# Reshaping a minibinder for a Xanthomonas secreted protein

An arginine juts from a helix of our target, a secreted protein from Xanthomonas, with glycines and acidic side chains for neighbours. An 83-residue minibinder is modelled against this mostly helical site.

Target: MYKNRGHLLLSLLLIGAAGPAAANECGLDKPVRVDIPAQMIGSALKEWSRQTGCVVRLDPKITNPGRSQPVQGTLNTQESIYSLLAGAHLEATPTNDYSAGNVATLVFVVDDEQGRYFGERTERIESQITALEHKKKIDKRKLAAYRKKNLDVANTVSAEINRQSHLDPGTRITAVDQLNHIETGLKKMKAQAVASRR

Starting binder: MRRRYYARFDSEDDMRRYARRIHADPEARRYVLVFPYRRDGEYVITLRPKRRDLTPEEREAVLRIFRRFSDPRNPVEPVEEED

Structure prediction before any mutation:
Amino acid sequence: MYKNRGHLLLSLLLIGAAGPAAANECGLDKPVRVDIPAQMIGSALKEWSRQTGCVVRLDPKITNPGRSQPVQGTLNTQESIYSLLAGAHLEATPTNDYSAGNVATLVFVVDDEQGRYFGERTERIESQITALEHKKKIDKRKLAAYRKKNLDVANTVSAEINRQSHLDPGTRITAVDQLNHIETGLKKMKAQAVASRR
Amino acid sequence: MRRRYYARFDSEDDMRRYARRIHADPEARRYVLVFPYRRDGEYVITLRPKRRDLTPEEREAVLRIFRRFSDPRNPVEPVEEED
Repeated sequence: MYKNRGHLLLSLLLIGAAGPAAANECGLDKPVRVDIPAQMIGSALKEWSRQTGCVVRLDPKITNPGRSQPVQGTLNTQESIYSLLAGAHLEATPTNDYSAGNVATLVFVVDDEQGRYFGERTERIESQITALEHKKKIDKRKLAAYRKKNLDVANTVSAEINRQSHLDPGTRITAVDQLNHIETGLKKMKAQAVASRR
Repeated sequence: MRRRYYARFDSEDDMRRYARRIHADPEARRYVLVFPYRRDGEYVITLRPKRRDLTPEEREAVLRIFRRFSDPRNPVEPVEEED
């Protein structure tokens, strides 16, 4: 009689202790429990990333993004970052992250002034390509392919903004994904060129 | 040399009309990119060469385009920005 209550309590504790070891795996379409008070957006995004398991990157050119909305409860993961950024003049863009050799959902956060964002980003990529073009031991055919792809993105974005004053979400997502891919490839080529000198 | 042309406008309509005029020019489409946007309460166009390393012919075309779209009624301070 004395041990019956102890055995039942130990069984419940063991079940409870085993259950909560699950890592938060990013799934933009899955429900997630979040508790993020209103705070500076840089801090809010770090906390969102910690609670959801999703990788988030704020465009480093955004130096004063302002404050977030509070987000509390269980809701769709993608909806939770839109709620966090509501009214902040920022756009969350789901994309892939190939930089670590893993496929992970990356949420890239950019200024809603998209002509500035894409204009400056594609210019930085053109500058990186130009700097690499003068190095020995660089695959110039691959670099030319990246230059063409970067220019195709820049032309597409420029034309759509000039035609209709905004980017459709699908065009924006595709453009961000393409530029992420180019930058990952350029970083790899740069690293290989440095290693070859040694 | 100037790496981009940076124009400010008092209204969105003026910015949009000017950007469309540049974008409609066949020479401008060949050699430059046009990015209209709003910045800090101002309406802005950035116009830049499609390539960073320009041949002398490309450089002259870009300068010709910059001169063509310079307008005293829309004064523009050319801005040279680092990477």

Every structure and binding effect here is a computed estimate, not a measurement. Each candidate is compared with its parent, the best design so far. All substitutions are in the binder, and residues numbered above 100 belong to the target.

## Arg52 to His

Q: What does Arg52 to His do to binding?

A: It strengthens predicted binding. In this loop, both residues lie against the target's Glu126, Ser127 and Thr130, hydrogen-bonding to Ser127 and, through the backbone, to Glu126. The contacts therefore don't explain the gain. This candidate becomes the parent.

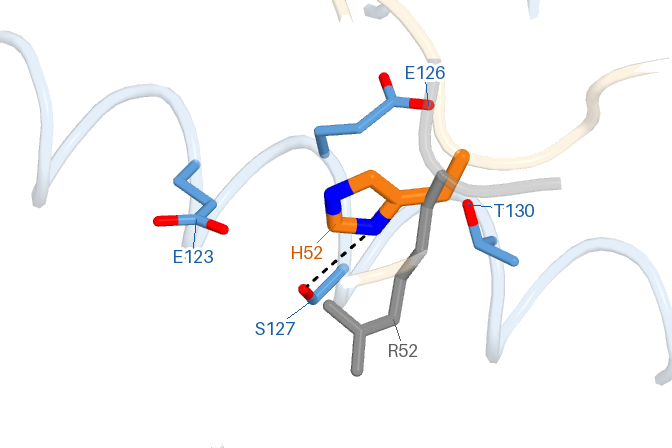
Arg52 to His, with the old side chain gray, the new one orange, and target residues Glu126, Ser127 and Thr130 blue. Throughout, dashed lines are the polar contacts of just the one model drawn; the text follows the consensus of the predictions, so the two can differ.

## Tyr37 to Lys

Q: Does the Tyr37 to Lys variant bind more tightly than the parent?

A: No, modelled binding is much weaker. On the second strand, Tyr37 covers the target's Gly115 and Arg116. Lysine loses Gly115 and brings a positive charge beside Arg116, while contacts along the binder's first helix shift. Losing the flat ring probably hurts, and repulsion may add to the cost.

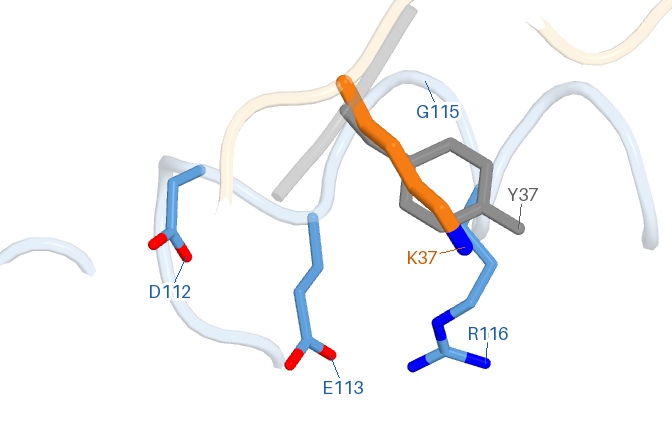
Tyr37 to Lys, with target Gly115 and Arg116.

## Arg2 to Ala, Tyr18 to Lys and Asp53 to Arg

Q: Is the variant with Arg2 to Ala, Tyr18 to Lys and Asp53 to Arg predicted to bind more strongly?

A: Yes, it appears to. In the loop, Asp53 pairs with the target's Arg147 but sits near the similarly charged Glu126 and Glu133. Arg53 instead forms a salt bridge with Glu133. Position 2 gives up a glancing touch on Glu123, and position 18 has no lasting contact either way. No substitution can take sole credit, and all three join His52 in the new parent.

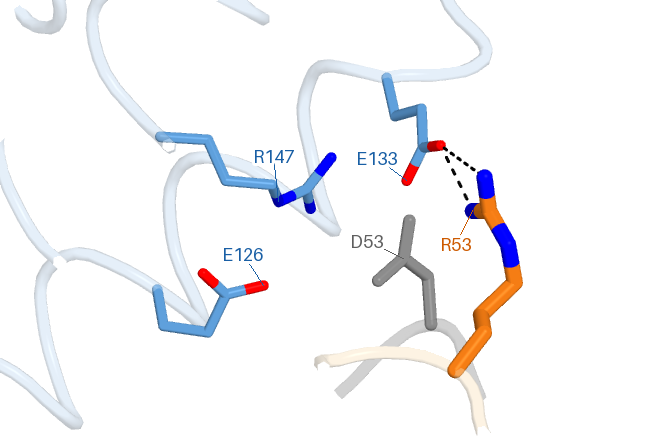
Asp53 to Arg, with target Glu126, Glu133 and Arg147.

## Lys50 to Arg, His52 to Arg and Arg53 to Asp

Q: Do Lys50 to Arg, His52 to Arg and Arg53 to Asp favour binding or disfavour it?

A: They disfavour it in the model. Position 50 keeps its contacts with Leu151 and Asn155. Position 52 trades Glu126 and a hydrogen bond to Arg147 for contact with Thr130, and position 53 loses its salt bridge. The two reversions seem the likelier cause, though neither is isolated.

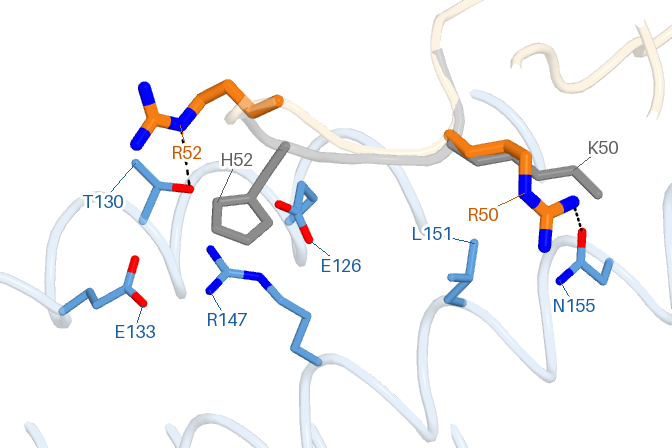
His52 to Arg and Lys50 to Arg, with target Glu126, Thr130, Arg147, Leu151 and Asn155.

## Ala19 to Glu

Q: What is the expected affinity change for Ala19 to Glu?

A: A large decrease. Ala19, in the first helix, only grazes the target's Asn162. Glutamate reaches that residue and hydrogen-bonds to its backbone, but the binder's Val34 and Pro36 lose their Asn162 contacts, and His23 loses Ala159. The longer side chain seems to crowd out its neighbours.

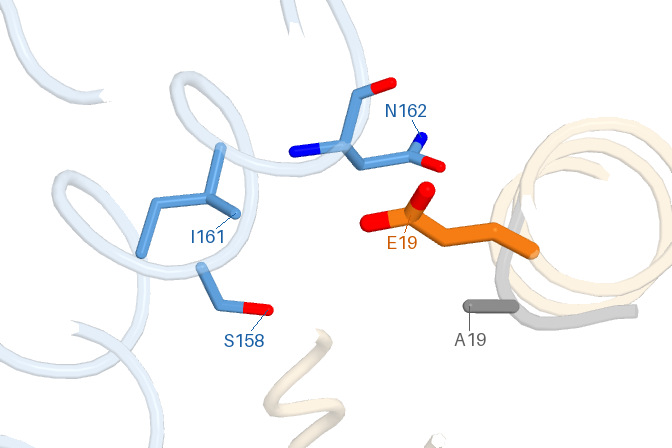
Ala19 to Glu, with target Ser158, Ile161 and Asn162.

## Tyr37 to Met, Arg48 to Tyr and Ser70 to Gly

Q: What do Tyr37 to Met, Arg48 to Tyr and Ser70 to Gly do to binding?

A: They weaken predicted binding. Methionine still meets Gly115 and Arg116. On the third strand, Tyr48 swaps arginine's hydrogen bond to Thr122 for one to the Gly119 backbone. Position 70 stays clear of the target. This candidate alone cannot apportion the loss.

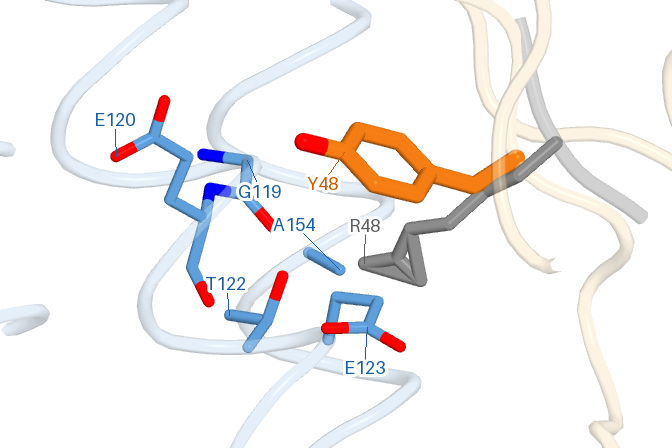
Arg48 to Tyr, with target Gly119, Thr122 and Glu123.

## Arg48 to Tyr

Q: With Arg48 to Tyr alone, does the binder hold more tightly than the parent?

A: No, computed binding is essentially unchanged. Tyrosine gives up Thr122 but rests against Gly119 and Glu123 and hydrogen-bonds to the Glu120 backbone, apparently an even trade. That points to Met37, Gly70 or the combination for the previous loss. The parent keeps Arg48.

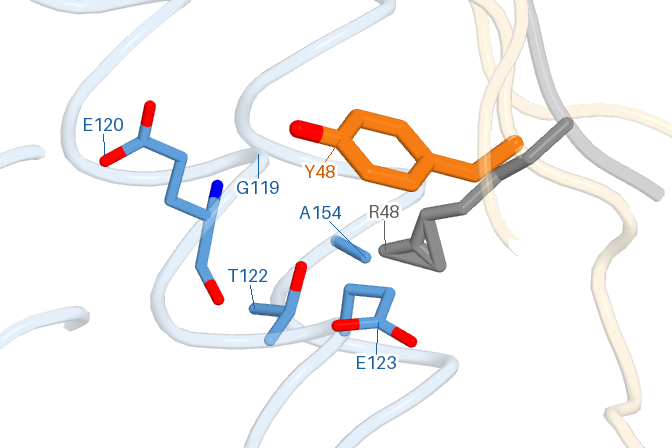
Arg48 to Tyr, with target Gly119, Glu120, Thr122 and Glu123.

## Leu33 to Lys, Phe35 to Tyr and Arg39 to Trp

Q: Are Leu33 to Lys, Phe35 to Tyr and Arg39 to Trp predicted to strengthen binding?

A: No, it appears far weaker, and the binder cannot be placed reliably. On the parent's second strand, Leu33 nestles against Leu151, Ala154 and Asn155, Phe35 covers Gly115, Gly119, Ala154 and Ser158, and Arg39 leans on Arg116. Added charge, a hydroxyl or extra bulk could each spoil that fit.

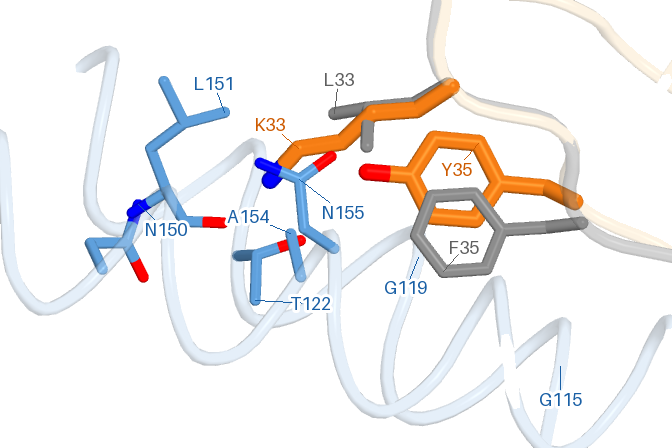
Phe35 to Tyr and Leu33 to Lys, overlaid on the parent's pose, with target Gly115, Gly119, Leu151 and Ala154.

## Val34 to Asn, Phe35 to Asn and His52 to Gln

Q: Do Val34 to Asn, Phe35 to Asn and His52 to Gln favour binding or disfavour it?

A: The prediction strongly disfavours them and yields no dependable complex. In the parent, Val34 makes backbone hydrogen bonds to Ser158 and Asn162, and His52 engages Glu126 and Arg147. Losing Phe35 is one plausible cause, since glycines leave open space on a helix that a ring fills better than a small amide.

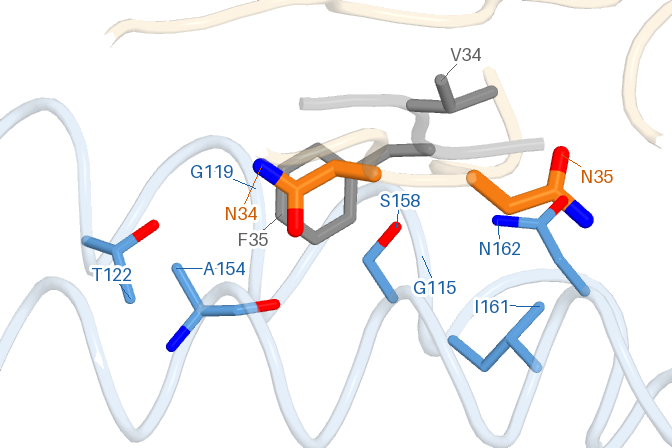
Phe35 to Asn and Val34 to Asn, overlaid on the parent's pose, with target Gly115, Gly119, Ser158 and Asn162.

## Arg20 to Phe, Arg48 to Gln and Arg53 to Lys

Q: What affinity change is expected from Arg20 to Phe, Arg48 to Gln and Arg53 to Lys?

A: A large decrease. Position 20, in the first helix, loses faint contact with Asn162 and Ser165. Gln48 keeps the Thr122 hydrogen bond and shifts from Glu123 to Gly119, while Lys53 loses the salt bridge and merely brushes Glu133 and His134. These modest changes don't readily explain so steep a drop.

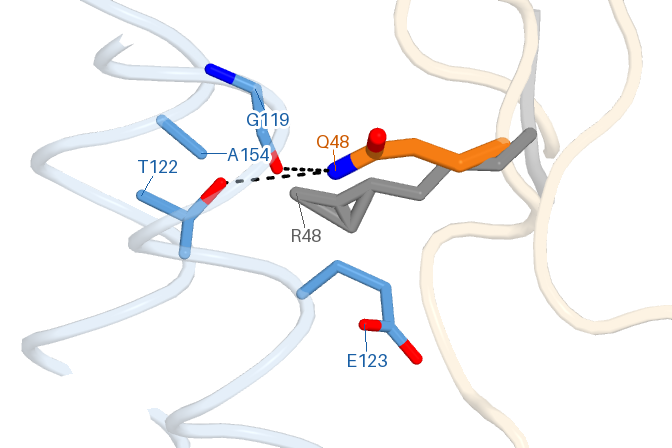
Arg48 to Gln, with target Gly119, Thr122 and Glu123.

## Val34 to His

Q: What does Val34 to His do to binding?

A: Nothing notable; predicted binding holds steady. Histidine keeps the backbone bond to Ser158 and still hydrogen-bonds to Asn162, although Pro36 loses Asn162 and Lys50 loses its bond to Asn155. The backbone may matter more here than the side chain. Valine stays.

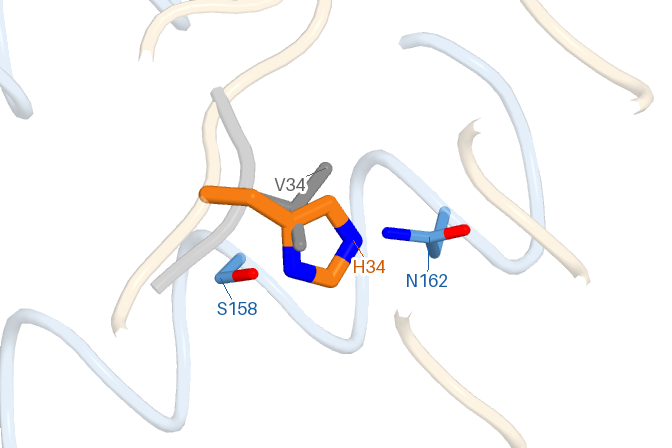
Val34 to His, with target Ser158 and Asn162.

## Arg53 to Glu

Q: Does the Arg53 to Glu variant bind more tightly than the parent?

A: No, modelled binding is about the same. The salt bridge gives way to like charges at Glu133, but glutamate touches Thr130 and hydrogen-bonds to His134, which may compensate. A positive charge seems unnecessary here, though the parent keeps Arg53.

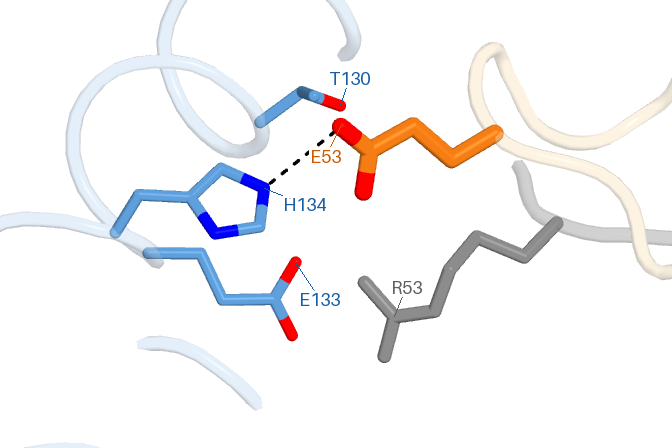
Arg53 to Glu, with target Thr130, Glu133 and His134.

## Phe35 to Thr, Arg39 to Asp and Lys50 to Pro

Q: Is the variant with Phe35 to Thr, Arg39 to Asp and Lys50 to Pro predicted to bind more strongly?

A: No, it appears to bind far more weakly, with no trustworthy placement. It removes the ring over the target's glycines, the arginine against Arg116 and the lysine that reaches Leu151 and Asn155. Proline also constrains the loop. Any of these could contribute.

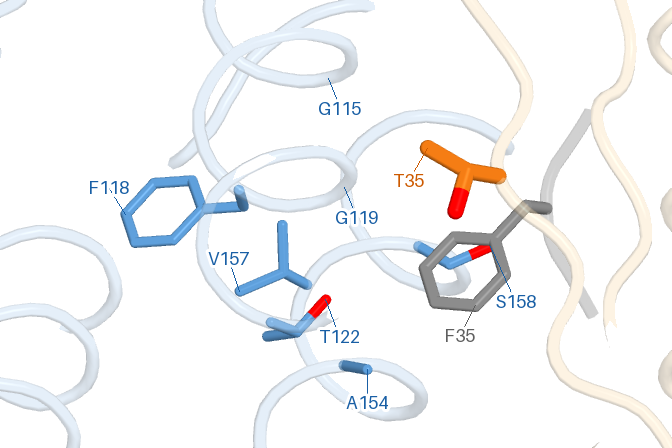
Phe35 to Thr, overlaid on the parent's pose, with target Gly115, Gly119, Ala154 and Ser158.

## Tyr37 to Asp

Q: Does Tyr37 to Asp favour binding or disfavour it?

A: It is predicted to disfavour it. Aspartate touches Arg116 without forming a salt bridge and loses Gly115. Since neither charge matches tyrosine, this spot probably rewards a broad aromatic surface.

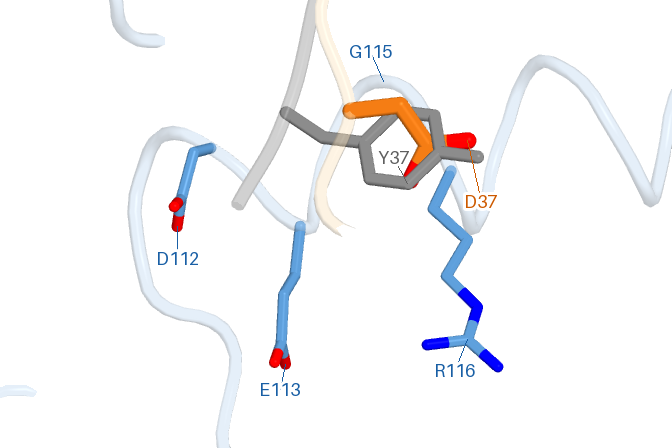
Tyr37 to Asp, with target Gly115 and Arg116.

## Arg53 to His

Q: What is the expected affinity change for Arg53 to His?

A: None to speak of. A hydrogen bond to Glu133 replaces the salt bridge, and the binder's His52 gains one to Thr130. This loop seems to accept several polar arrangements. The parent is unchanged.

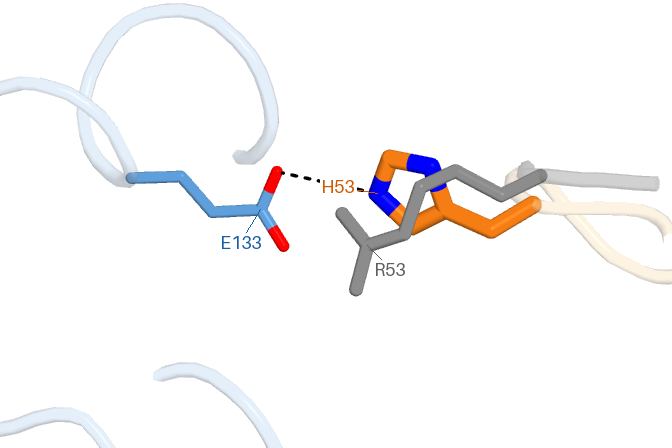
Arg53 to His, with target Glu133.

## His23 to Phe, Tyr37 to Met and His52 to Arg

Q: What do His23 to Phe, Tyr37 to Met and His52 to Arg do to binding?

A: They sharply weaken predicted binding, leaving the binder's position uncertain. In the parent, His23 reaches from the first helix to Ala159 and Asn162. This candidate alters that residue, removes the ring over Gly115 and Arg116, and undoes the earlier gain at position 52. The effects cannot be separated.

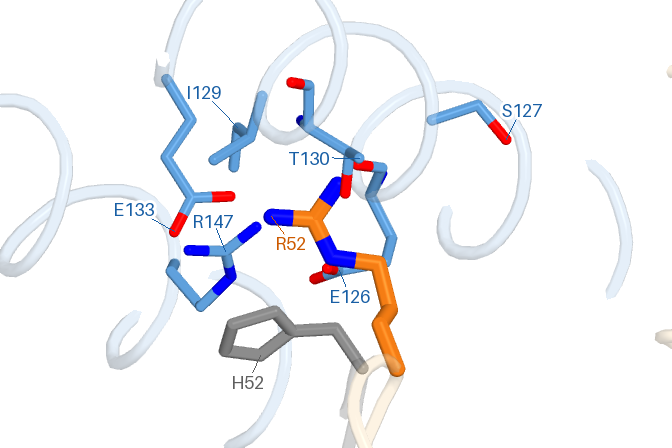
His52 to Arg, overlaid on the parent's pose, with target Glu126, Thr130 and Arg147.

## His23 to Val

Q: Does the His23 to Val variant bind more tightly than the parent?

A: No, computed binding is essentially unchanged. Valine keeps Asn162 and lets go of Ala159, suggesting that the latter contact is dispensable. His23 stays.

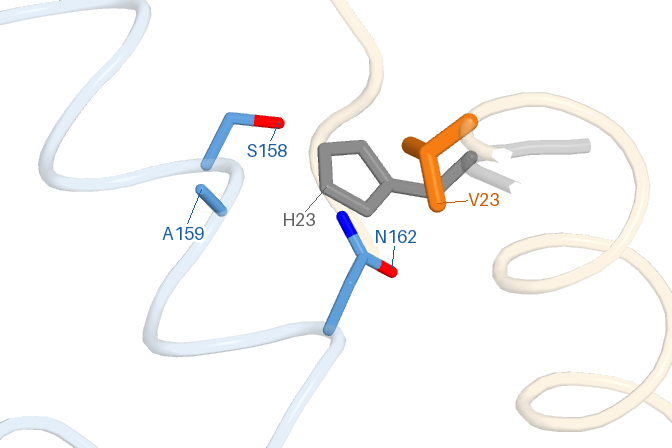
His23 to Val, with target Ser158, Ala159 and Asn162.

## The resulting design and its interface

The best design is the third candidate, carrying Arg2 to Ala, Tyr18 to Lys, Arg52 to His and Asp53 to Arg. It is predicted to bind far better than the starting binder, with a confidently modelled interface.

Final binder: MARRYYARFDSEDDMRRKARRIHADPEARRYVLVFPYRRDGEYVITLRPKRHRLTPEEREAVLRIFRRFSDPRNPVEPVEEED

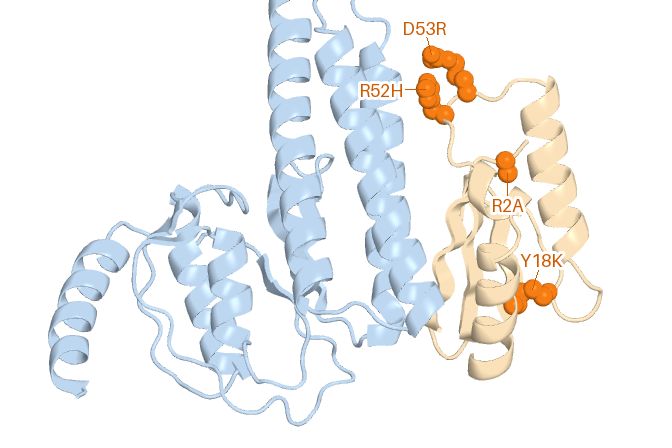
The final complex, with the target pale blue, the binder pale orange and the side chains that differ from the start as orange spheres.

The predictions favour a binder that lays its second strand closely against the target's helices. That means hydrophobic Leu33 by Leu151 and Ala154, Phe35 over the glycines, Tyr37 against Gly115 and Arg116, and a backbone at position 34 that bonds to Ser158. Single substitutions support Tyr37, whereas the case for Leu33 and Phe35 rests on combined changes. The binder's Arg38 also pairs with Asp112, though its importance is untested.

In the loop, the predictions prefer histidine to arginine at position 52, while arginine, glutamate and histidine serve about equally at 53. They also tolerate valine at 23, histidine at 34 and tyrosine at 48, each on its own.

They favour keeping position 19 small and argue against a charge at 37 or wholesale changes around Phe35. A new hydrogen bond appears to be a poor bargain when it displaces the strand's contacts with the target's Asn162.